# Changes to a nanobody against a Clostridium rhodanese domain-containing protein

The target is a rhodanese domain-containing protein from Clostridium.

Target sequence: MKEITTLKLKKIIETNPNTYIIDVRDKIHYDAGHIKNSINVPLYELEDFSTELPRDKDIYVICKVGNKSSNAVLMLNELGFENCINVRGGMLSYDGITEKTVR

Starting nanobody (VHH), numbered sequentially along the chain: QVQLVESGGGLVQAGGSLRLSCAASGSISNIRVAGWYRQAPGKQRELVAAITRLGFTRYADSVKGRFTISRDNAKNTVYLQMNSLKPGDTAVYYCNLLDFTPHGFEDYWGQGTQVTVSS

Structure prediction before any mutation:
């Protein structure tokens, strides 16, 4: 399974603002603070959402600490996605720019 | 309430084999992903192997080719076949089940089973 650190993800985002990131935390946690332009796909919705995911670019997957996102990557691998990258350490370790969902 | 019963651990000589089992009892709906993790004294817990409901697997590099994860969905049971064991495989092994329910998911952990590999 491909993995990167939150420090590496931060640098990738700074270099490419179109980096594709999914956040598999529950909506309440995502709304309270998430990486700018990341897409909230709660883990239990992942299979239904997978038809919207790109097949031709890297997909970075983040959760709170990295455990649930590693399970998400394995589920996406089963669904035929080969360019999924787990973000080790998750949102707890991410120190880049975040935003809240507008009410 | 769901309980996980881990078995198959113990003491084995290097080069030997063990088979771990993790049986889930209680109100299990749909084990979407099952895994085995291990933790040696003074070290962080690490993934050993994971398997999806349809049989897609992942292994830590240190166990590839030696360990095989499998599952019996009808019995809600997950297995880890450990061959060619090394002293460095000594750890407490934990079963982890990600159970999808109609309302979300539950993340269950076993109590751990000790595996000790002597030289």
């Amino acid at each position: 399974m491909k993995e990167i650190t939150t420090l590496k993800l931060k640098k990738i985002i700074e270099t490419n603002p179109n980096t594709y990131i999914i956040d598999v935390r529950d909506k309440i946690h995502y709304d309270a603070g998430h990486i700018k332009n990341s897409i909230n796909v709660p883990l239990y919705e992942l299979e239904d959402f997978s038809t919207e995911l790109p097949r031709d670019k890297d997909i970075y997957v983040i959760c709170k600490v990295g455990n649930k996102s590693s399970n998400a990557v394995l589920m996406l691998n089963e669904l035929g996605f080969e360019n999924c990258i787990n973000v080790r350490g998750g949102m707890l370790s991410y120190d880049g720019i975040t935003e809240k969902t507008v009410r | 309430q769901v309980q996980l019963v881990e078995s198959g651990g113990g003491l084995v000589q290097a080069g030997g084999s063990l088979r771990l089992s993790c049986a889930a009892s209680g109100s299990i709906s749909n084990i979407r992903v099952a895994g085995w993790y291990r933790q040696a004294p003074g070290k962080q817990r690490e993934l050993v192997a994971a398997i999806t409901r349809l049989g897609f697997t992942r292994y830590a590099d240190s166990v590839k080719g030696r360990f095989t994860i499998s599952r019996d969905n009808a019995k809600n049971t997950v297995y880890l076949q450990m061959n060619s064991l090394k002293p460095g495989d000594t750890a407490v092994y934990y079963c982890n089940l990600l159970d999808f329910t109609p309302h979300g998911f539950e993340d269950y952990w076993g109590q751990g089973t000790q595996v000790t590999v002597s030289s």

All structures and outcomes here are computed, and no statement about binding has been tested by experiment.

## 1. Mutant G104R

G104, in the binder's CDR3, only grazes target Y44. With arginine here, predicted binding is essentially unchanged, and the starting design remains the running best. R104 rests against Y44, and binder R58 gains contact with target L74. These added contacts bring no evident benefit, perhaps because they offset the cost of ordering a long, flexible side chain.

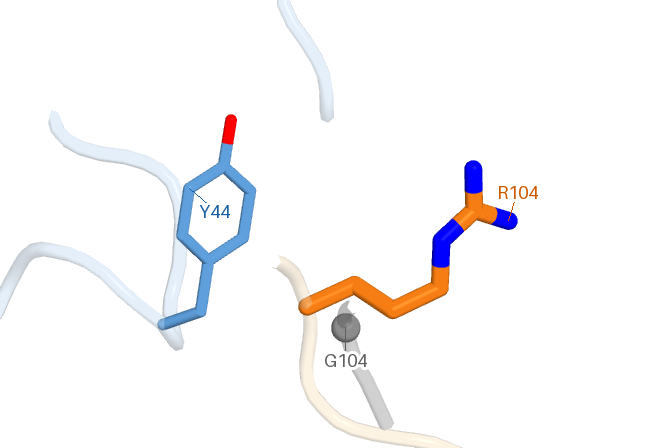
G104R beside target Y44, with the old side chain gray, the new one orange and target residues blue. Only one of the repeated predictions is pictured each time, with dashes for its possible hydrogen bonds; the text goes by what most predictions agree on, which may be fewer bonds.

## 2. Mutant F56L

The binder's F56, in CDR2, lies against the target's helical residues N77 and E78. The leucine mutant ranks lower than the running best. L56 reaches the same two residues, while binder F100 loses contact with target Y44. Leucine keeps the hydrophobic character but probably covers this part of the helix less well than a broad, flat ring.

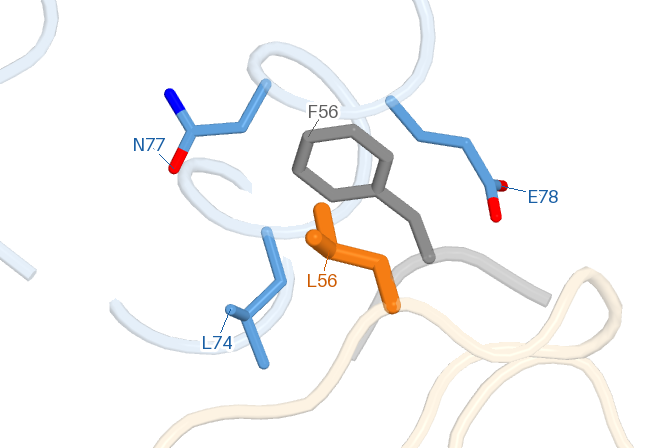
F56L with target L74, N77 and E78.

## 3. Mutant F56P

Proline replaces the same CDR2 phenylalanine, which covers target N77 and E78. Predicted binding is much weaker, and no reliable complex emerges. Proline removes the aromatic surface and restricts the backbone, and either could unsettle the loop.

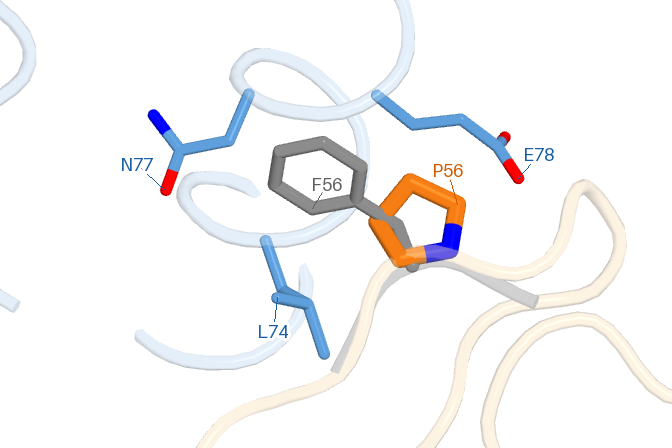
F56P laid onto the earlier design's pose, with target L74, N77 and E78.

## 4. Mutant F56Q

Here the binder's ring beside target N77 and E78 becomes a glutamine. By the model, this mutant is far less likely to bind, and its position on the target is uncertain. An amide could in principle hydrogen-bond to either neighbour, but the result suggests that nonpolar cover matters more here.

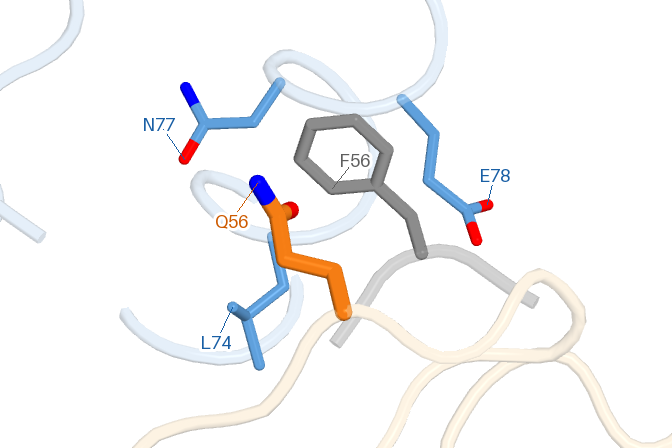
F56Q with target L74, N77 and E78.

## 5. Mutant F56T

Threonine takes the place of binder F56, again at the contact with target N77 and E78. The predicted effect is strongly negative, with no dependable binding pose. Threonine is short and partly polar. Since leucine costs least among the replacements, the position appears to need a large hydrophobic side chain, preferably aromatic, and F56 stays.

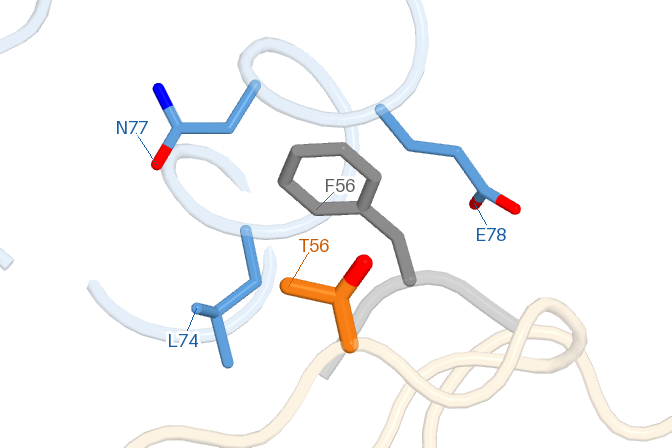
F56T with target L74, N77 and E78.

## 6. Mutant E106Y

E106, in the binder's CDR3, makes no consistent contact with the target. The tyrosine mutant ranks about level with the running best and is not kept. Y106 also stays clear of the target, although binder R58 picks up target L74. A side chain that does not engage the target plausibly has little influence, even when its charge changes.

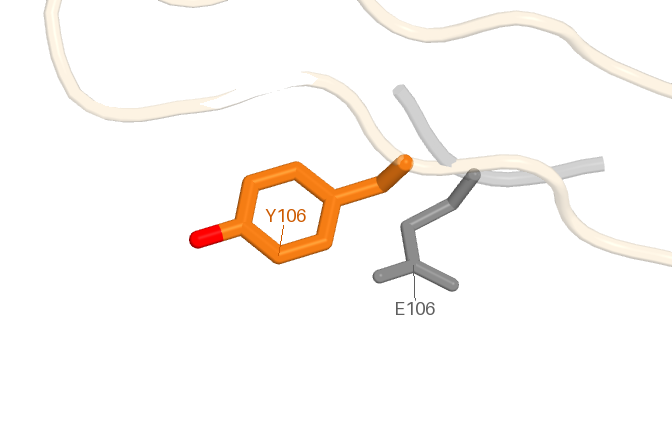
E106Y, with no target residue close enough to be drawn.

## 7. Mutant D107Q

The binder's D107, in CDR3, forms a salt bridge with target K68. Changing it to glutamine is predicted to weaken binding sharply, and the nanobody can no longer be placed with confidence. Glutamine is both longer and uncharged, so the likeliest cause is the loss of negative charge near the lysine, though length is not excluded.

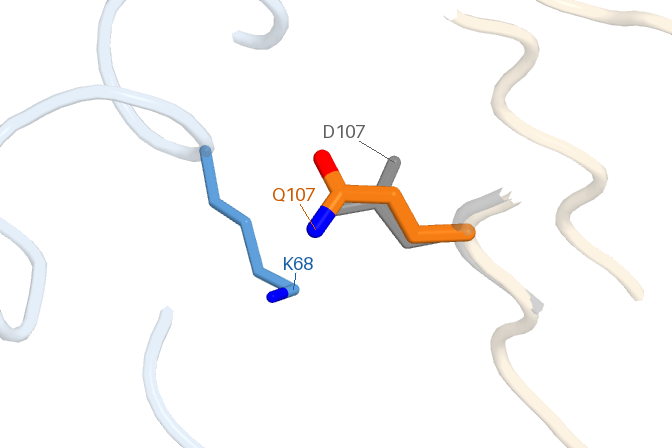
D107Q laid onto the earlier design's pose, with target K68.

## 8. Mutant D107E

Glutamate replaces the binder aspartate that pairs with target K68. The predicted effect is neutral, and the running best retains D107. E107 has no persistent target contact, and binder F105 loses its contact with K68. Glutamate is about as long as glutamine yet is tolerated, which suggests that negative charge in this region matters more than a fixed salt bridge.

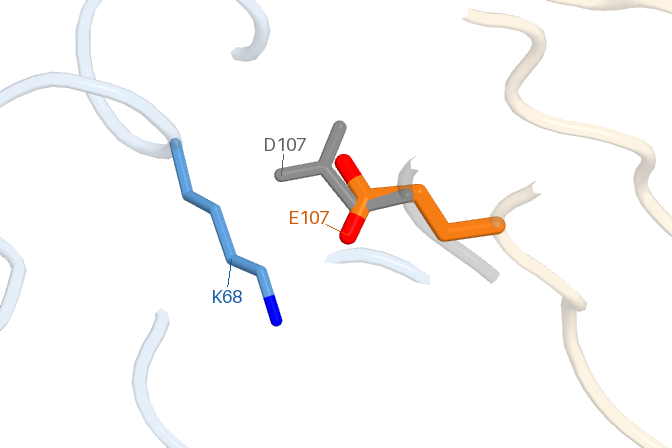
D107E with target K68.

## 9. Mutant G104S/F105Y

Two neighbours in the binder's CDR3 change together: G104, which brushes target Y44, and F105, which sits against target L43 and K68. The double mutant ranks higher and becomes the running best.

S104 still only skims Y44, Y105 keeps both of the phenylalanine's partners, and binder D107 now also packs against K68. Serine may steady the loop, while tyrosine preserves the ring and adds a hydroxyl suited to partly polar surroundings. Neither change is tested alone, so the gain belongs to the pair.

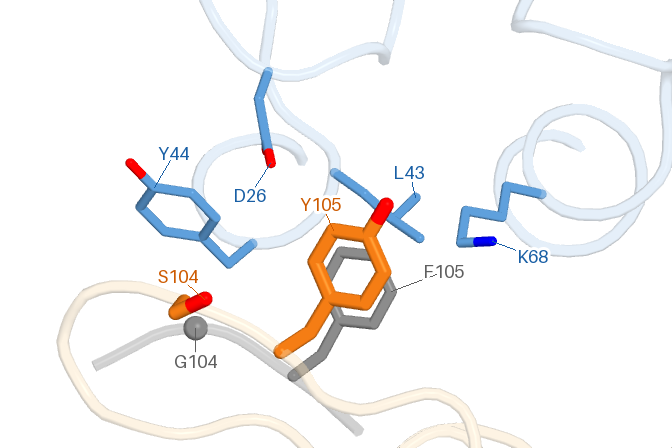
G104S/F105Y with target D26, L43, Y44 and K68.

## 10. Mutant R32Q

R32, in the binder's CDR1, forms salt bridges with target E47 and E78 and lies along M75. Predicted binding is weaker with glutamine. Q32 loses both salt bridges and keeps only a marginal contact with M75. A shorter, neutral side chain presumably cannot replace one that pairs with two glutamates.

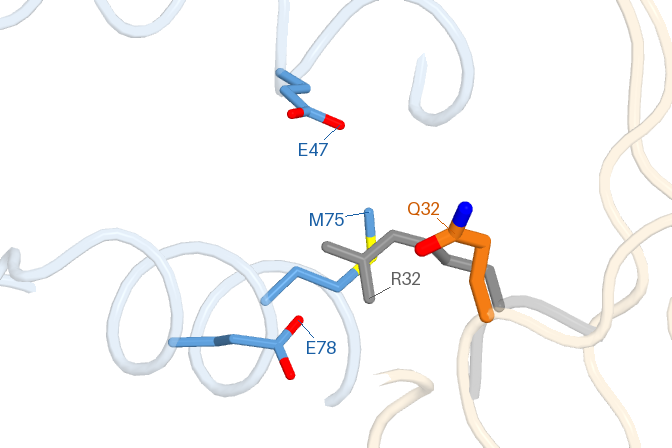
R32Q with target E47, M75 and E78.

## 11. Mutant A50T

The binder's A50, in CDR2, makes only a faint contact with target L74. The threonine mutant ranks far below the running best and yields no trustworthy pose. The light original contact does not explain so large an effect. One possibility is that a branched, polar side chain crowds L74 or the surrounding binder residues.

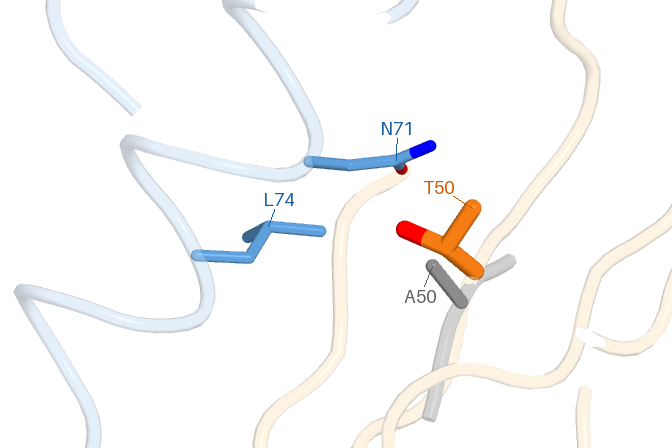
A50T with target N71 and L74.

## 12. Mutant T52R/L98F

Binder T52, in CDR2, contacts target L74 and E78 and hydrogen-bonds to the latter, while binder L98, in CDR3, rests on target L43 and N71. The model finds the double mutant much less likely to bind and settles on no clear complex. Both changes add bulk where the proteins already meet, and arginine removes the threonine hydroxyl. Crowding is a plausible cause, but it cannot be assigned to either change.

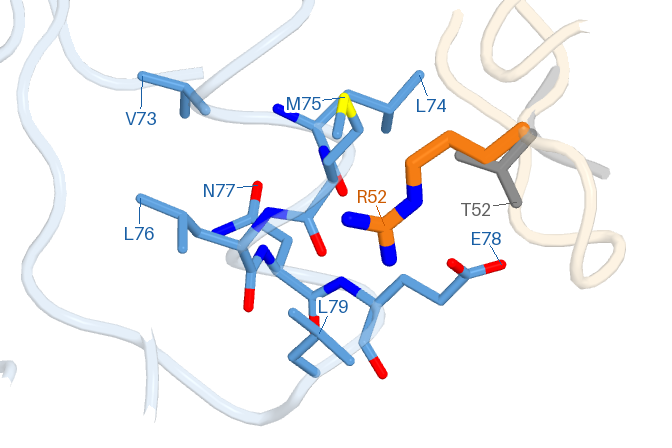
T52R laid onto the earlier design's pose, with target V73, L74, M75, L76, N77, E78 and L79.

## 13. Mutant H103I

H103, in the binder's CDR3, is just within reach of target Y44. Isoleucine here has a negative predicted effect. I103 touches Y44 just as lightly, but neighbouring contacts shift: binder Y105 gains contact with Y44 and a hydrogen bond to target K68, while binder D107 loses its packing and salt bridge with K68. The branched side chain may reshape the loop. The lost salt bridge is an incomplete explanation, since D107E gives it up without penalty.

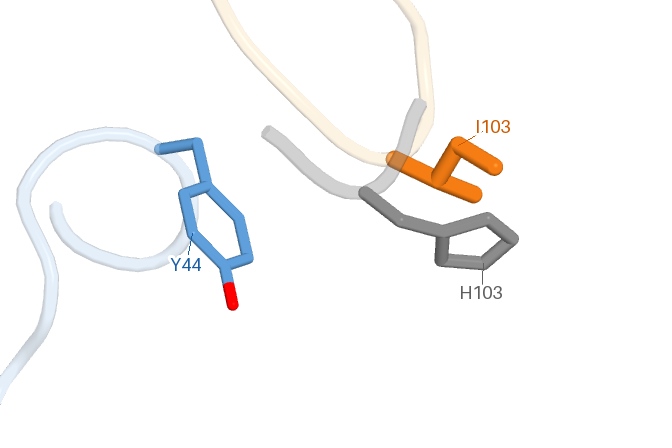
H103I with target Y44.

## 14. Mutant R32N

Asparagine replaces binder R32, the residue that pairs with target E47 and E78 and contacts M75. Predicted binding is far weaker, and the placement of the nanobody becomes unreliable. Asparagine is neutral like glutamine but shorter still, and it fares worse. The two mutants together suggest that both charge and reach matter here.

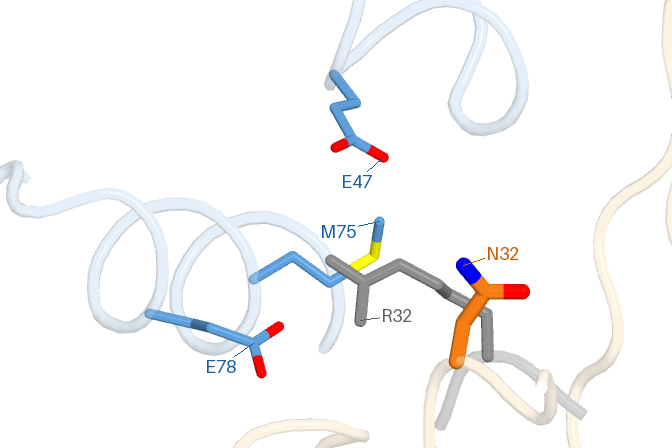
R32N with target E47, M75 and E78.

## 15. Mutant R58Y

In the running best, the binder's CDR2 residue R58 contacts target M1, S70 and L74 and hydrogen-bonds to the S70 backbone. Tyrosine is predicted to strengthen binding, and the change is carried forward alongside G104S/F105Y.

Y58 keeps M1 and L74 but gives up S70. Binder A50 now packs against L74 and binder Y105 against target Y44, while binder D107 no longer packs against target K68. An aromatic ring probably suits the nonpolar methionine and leucine better than a charged group does, enough to outweigh the lost hydrogen bond.

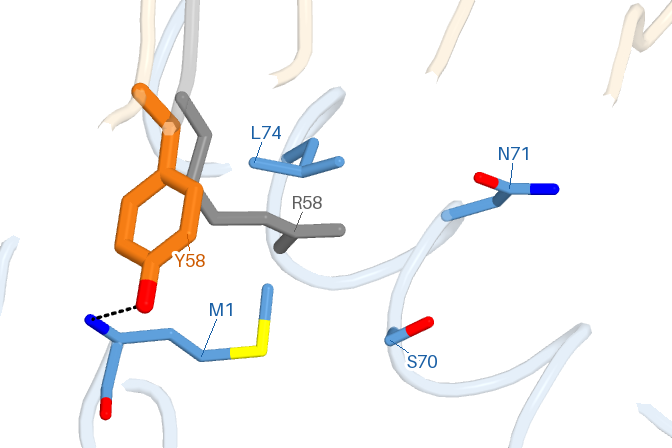
R58Y with target M1, S70, N71 and L74.

## 16. Mutant V33I

V33, in the binder's CDR1, sits against target N71 and M75. The isoleucine mutant is less likely to bind, by the model, and valine is retained. I33 keeps both contacts and adds target L74, but binder A50 and T52 both lose their contact with L74. The extra carbon may hold the helix away from CDR2, so that one residue gains at its neighbours' expense.

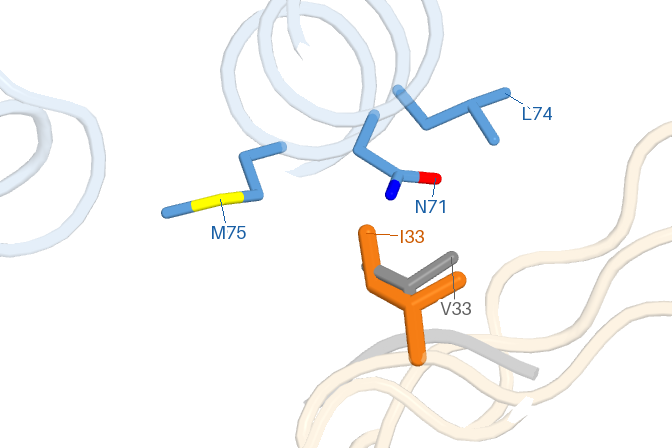
V33I with target N71, L74 and M75.

## 17. Mutant F100K

The binder's F100, in CDR3, lies against target Y44 and M75 in the running best. With lysine in its place, predicted binding is stronger, and this mutant becomes the running best.

K100 exchanges those contacts for a salt bridge with target E47. Binder V33 and framework L47 gain contact with target L74 as binder T52 loses it, and the binder's framework Q44 forms a hydrogen bond to target R88. A positive charge beside E47 probably serves better than the ring, and the distant changes suggest that the nanobody also seats a little differently.

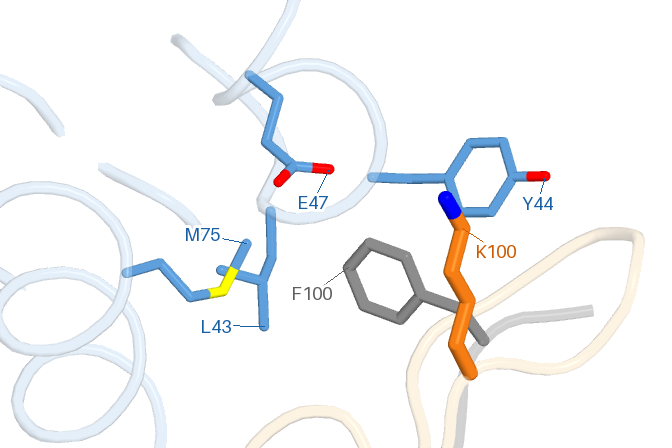
F100K with target L43, Y44, E47 and M75.

## The resulting design

The best design overall is R58Y/F100K/G104S/F105Y. It ranks far higher than the starting nanobody, and its interface is predicted with confidence.

Final sequence: QVQLVESGGGLVQAGGSLRLSCAASGSISNIRVAGWYRQAPGKQRELVAAITRLGFTYYADSVKGRFTISRDNAKNTVYLQMNSLKPGDTAVYYCNLLDKTPHSYEDYWGQGTQVTVSS

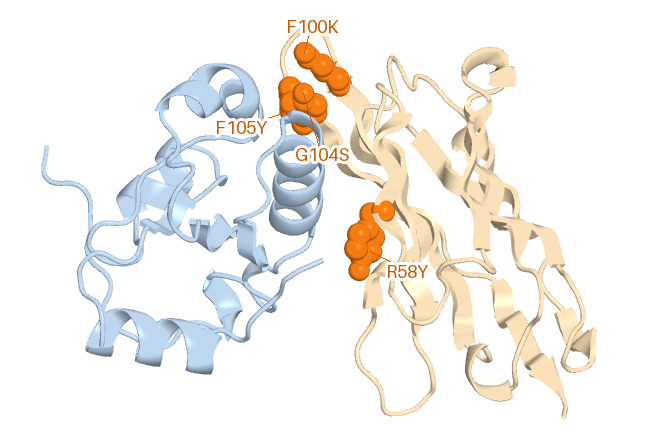
The final complex, with the target pale blue, the binder pale orange and the side chains that differ from the start as orange spheres.

## What the predictions favor against this target

The predictions favor long, positively charged side chains facing the target's glutamates. Binder R32 pairs with E47 and E78, and binder K100 also pairs with E47. Near target K68 they favor an acidic residue at binder position 107, even though the final D107 contacts the lysine without a salt bridge.

Aromatic rings are favored at binder F56, over target N77 and E78, and at binder Y58, against target M1 and L74. Binder Y105, introduced together with S104, covers target L43, Y44 and M75 and hydrogen-bonds to E47 in the final model.

Around target L74, compact side chains are preferred at binder V33 and A50. Binder T52 and L54 hydrogen-bond to target E78, the latter through its backbone, and binder L98 meets target L43 and N71. The binder's framework adds contacts through Y37, Q44, L47 and W109, which are not varied here.

The changes to avoid, on these predictions, are neutral amides at binder position 32, glutamine at 107, smaller or polar residues at 56, isoleucine at 103, and added bulk at 33, at 50, or at 52 and 98 together. Matching charge and preserving a close fit appear to count for more than adding contacts.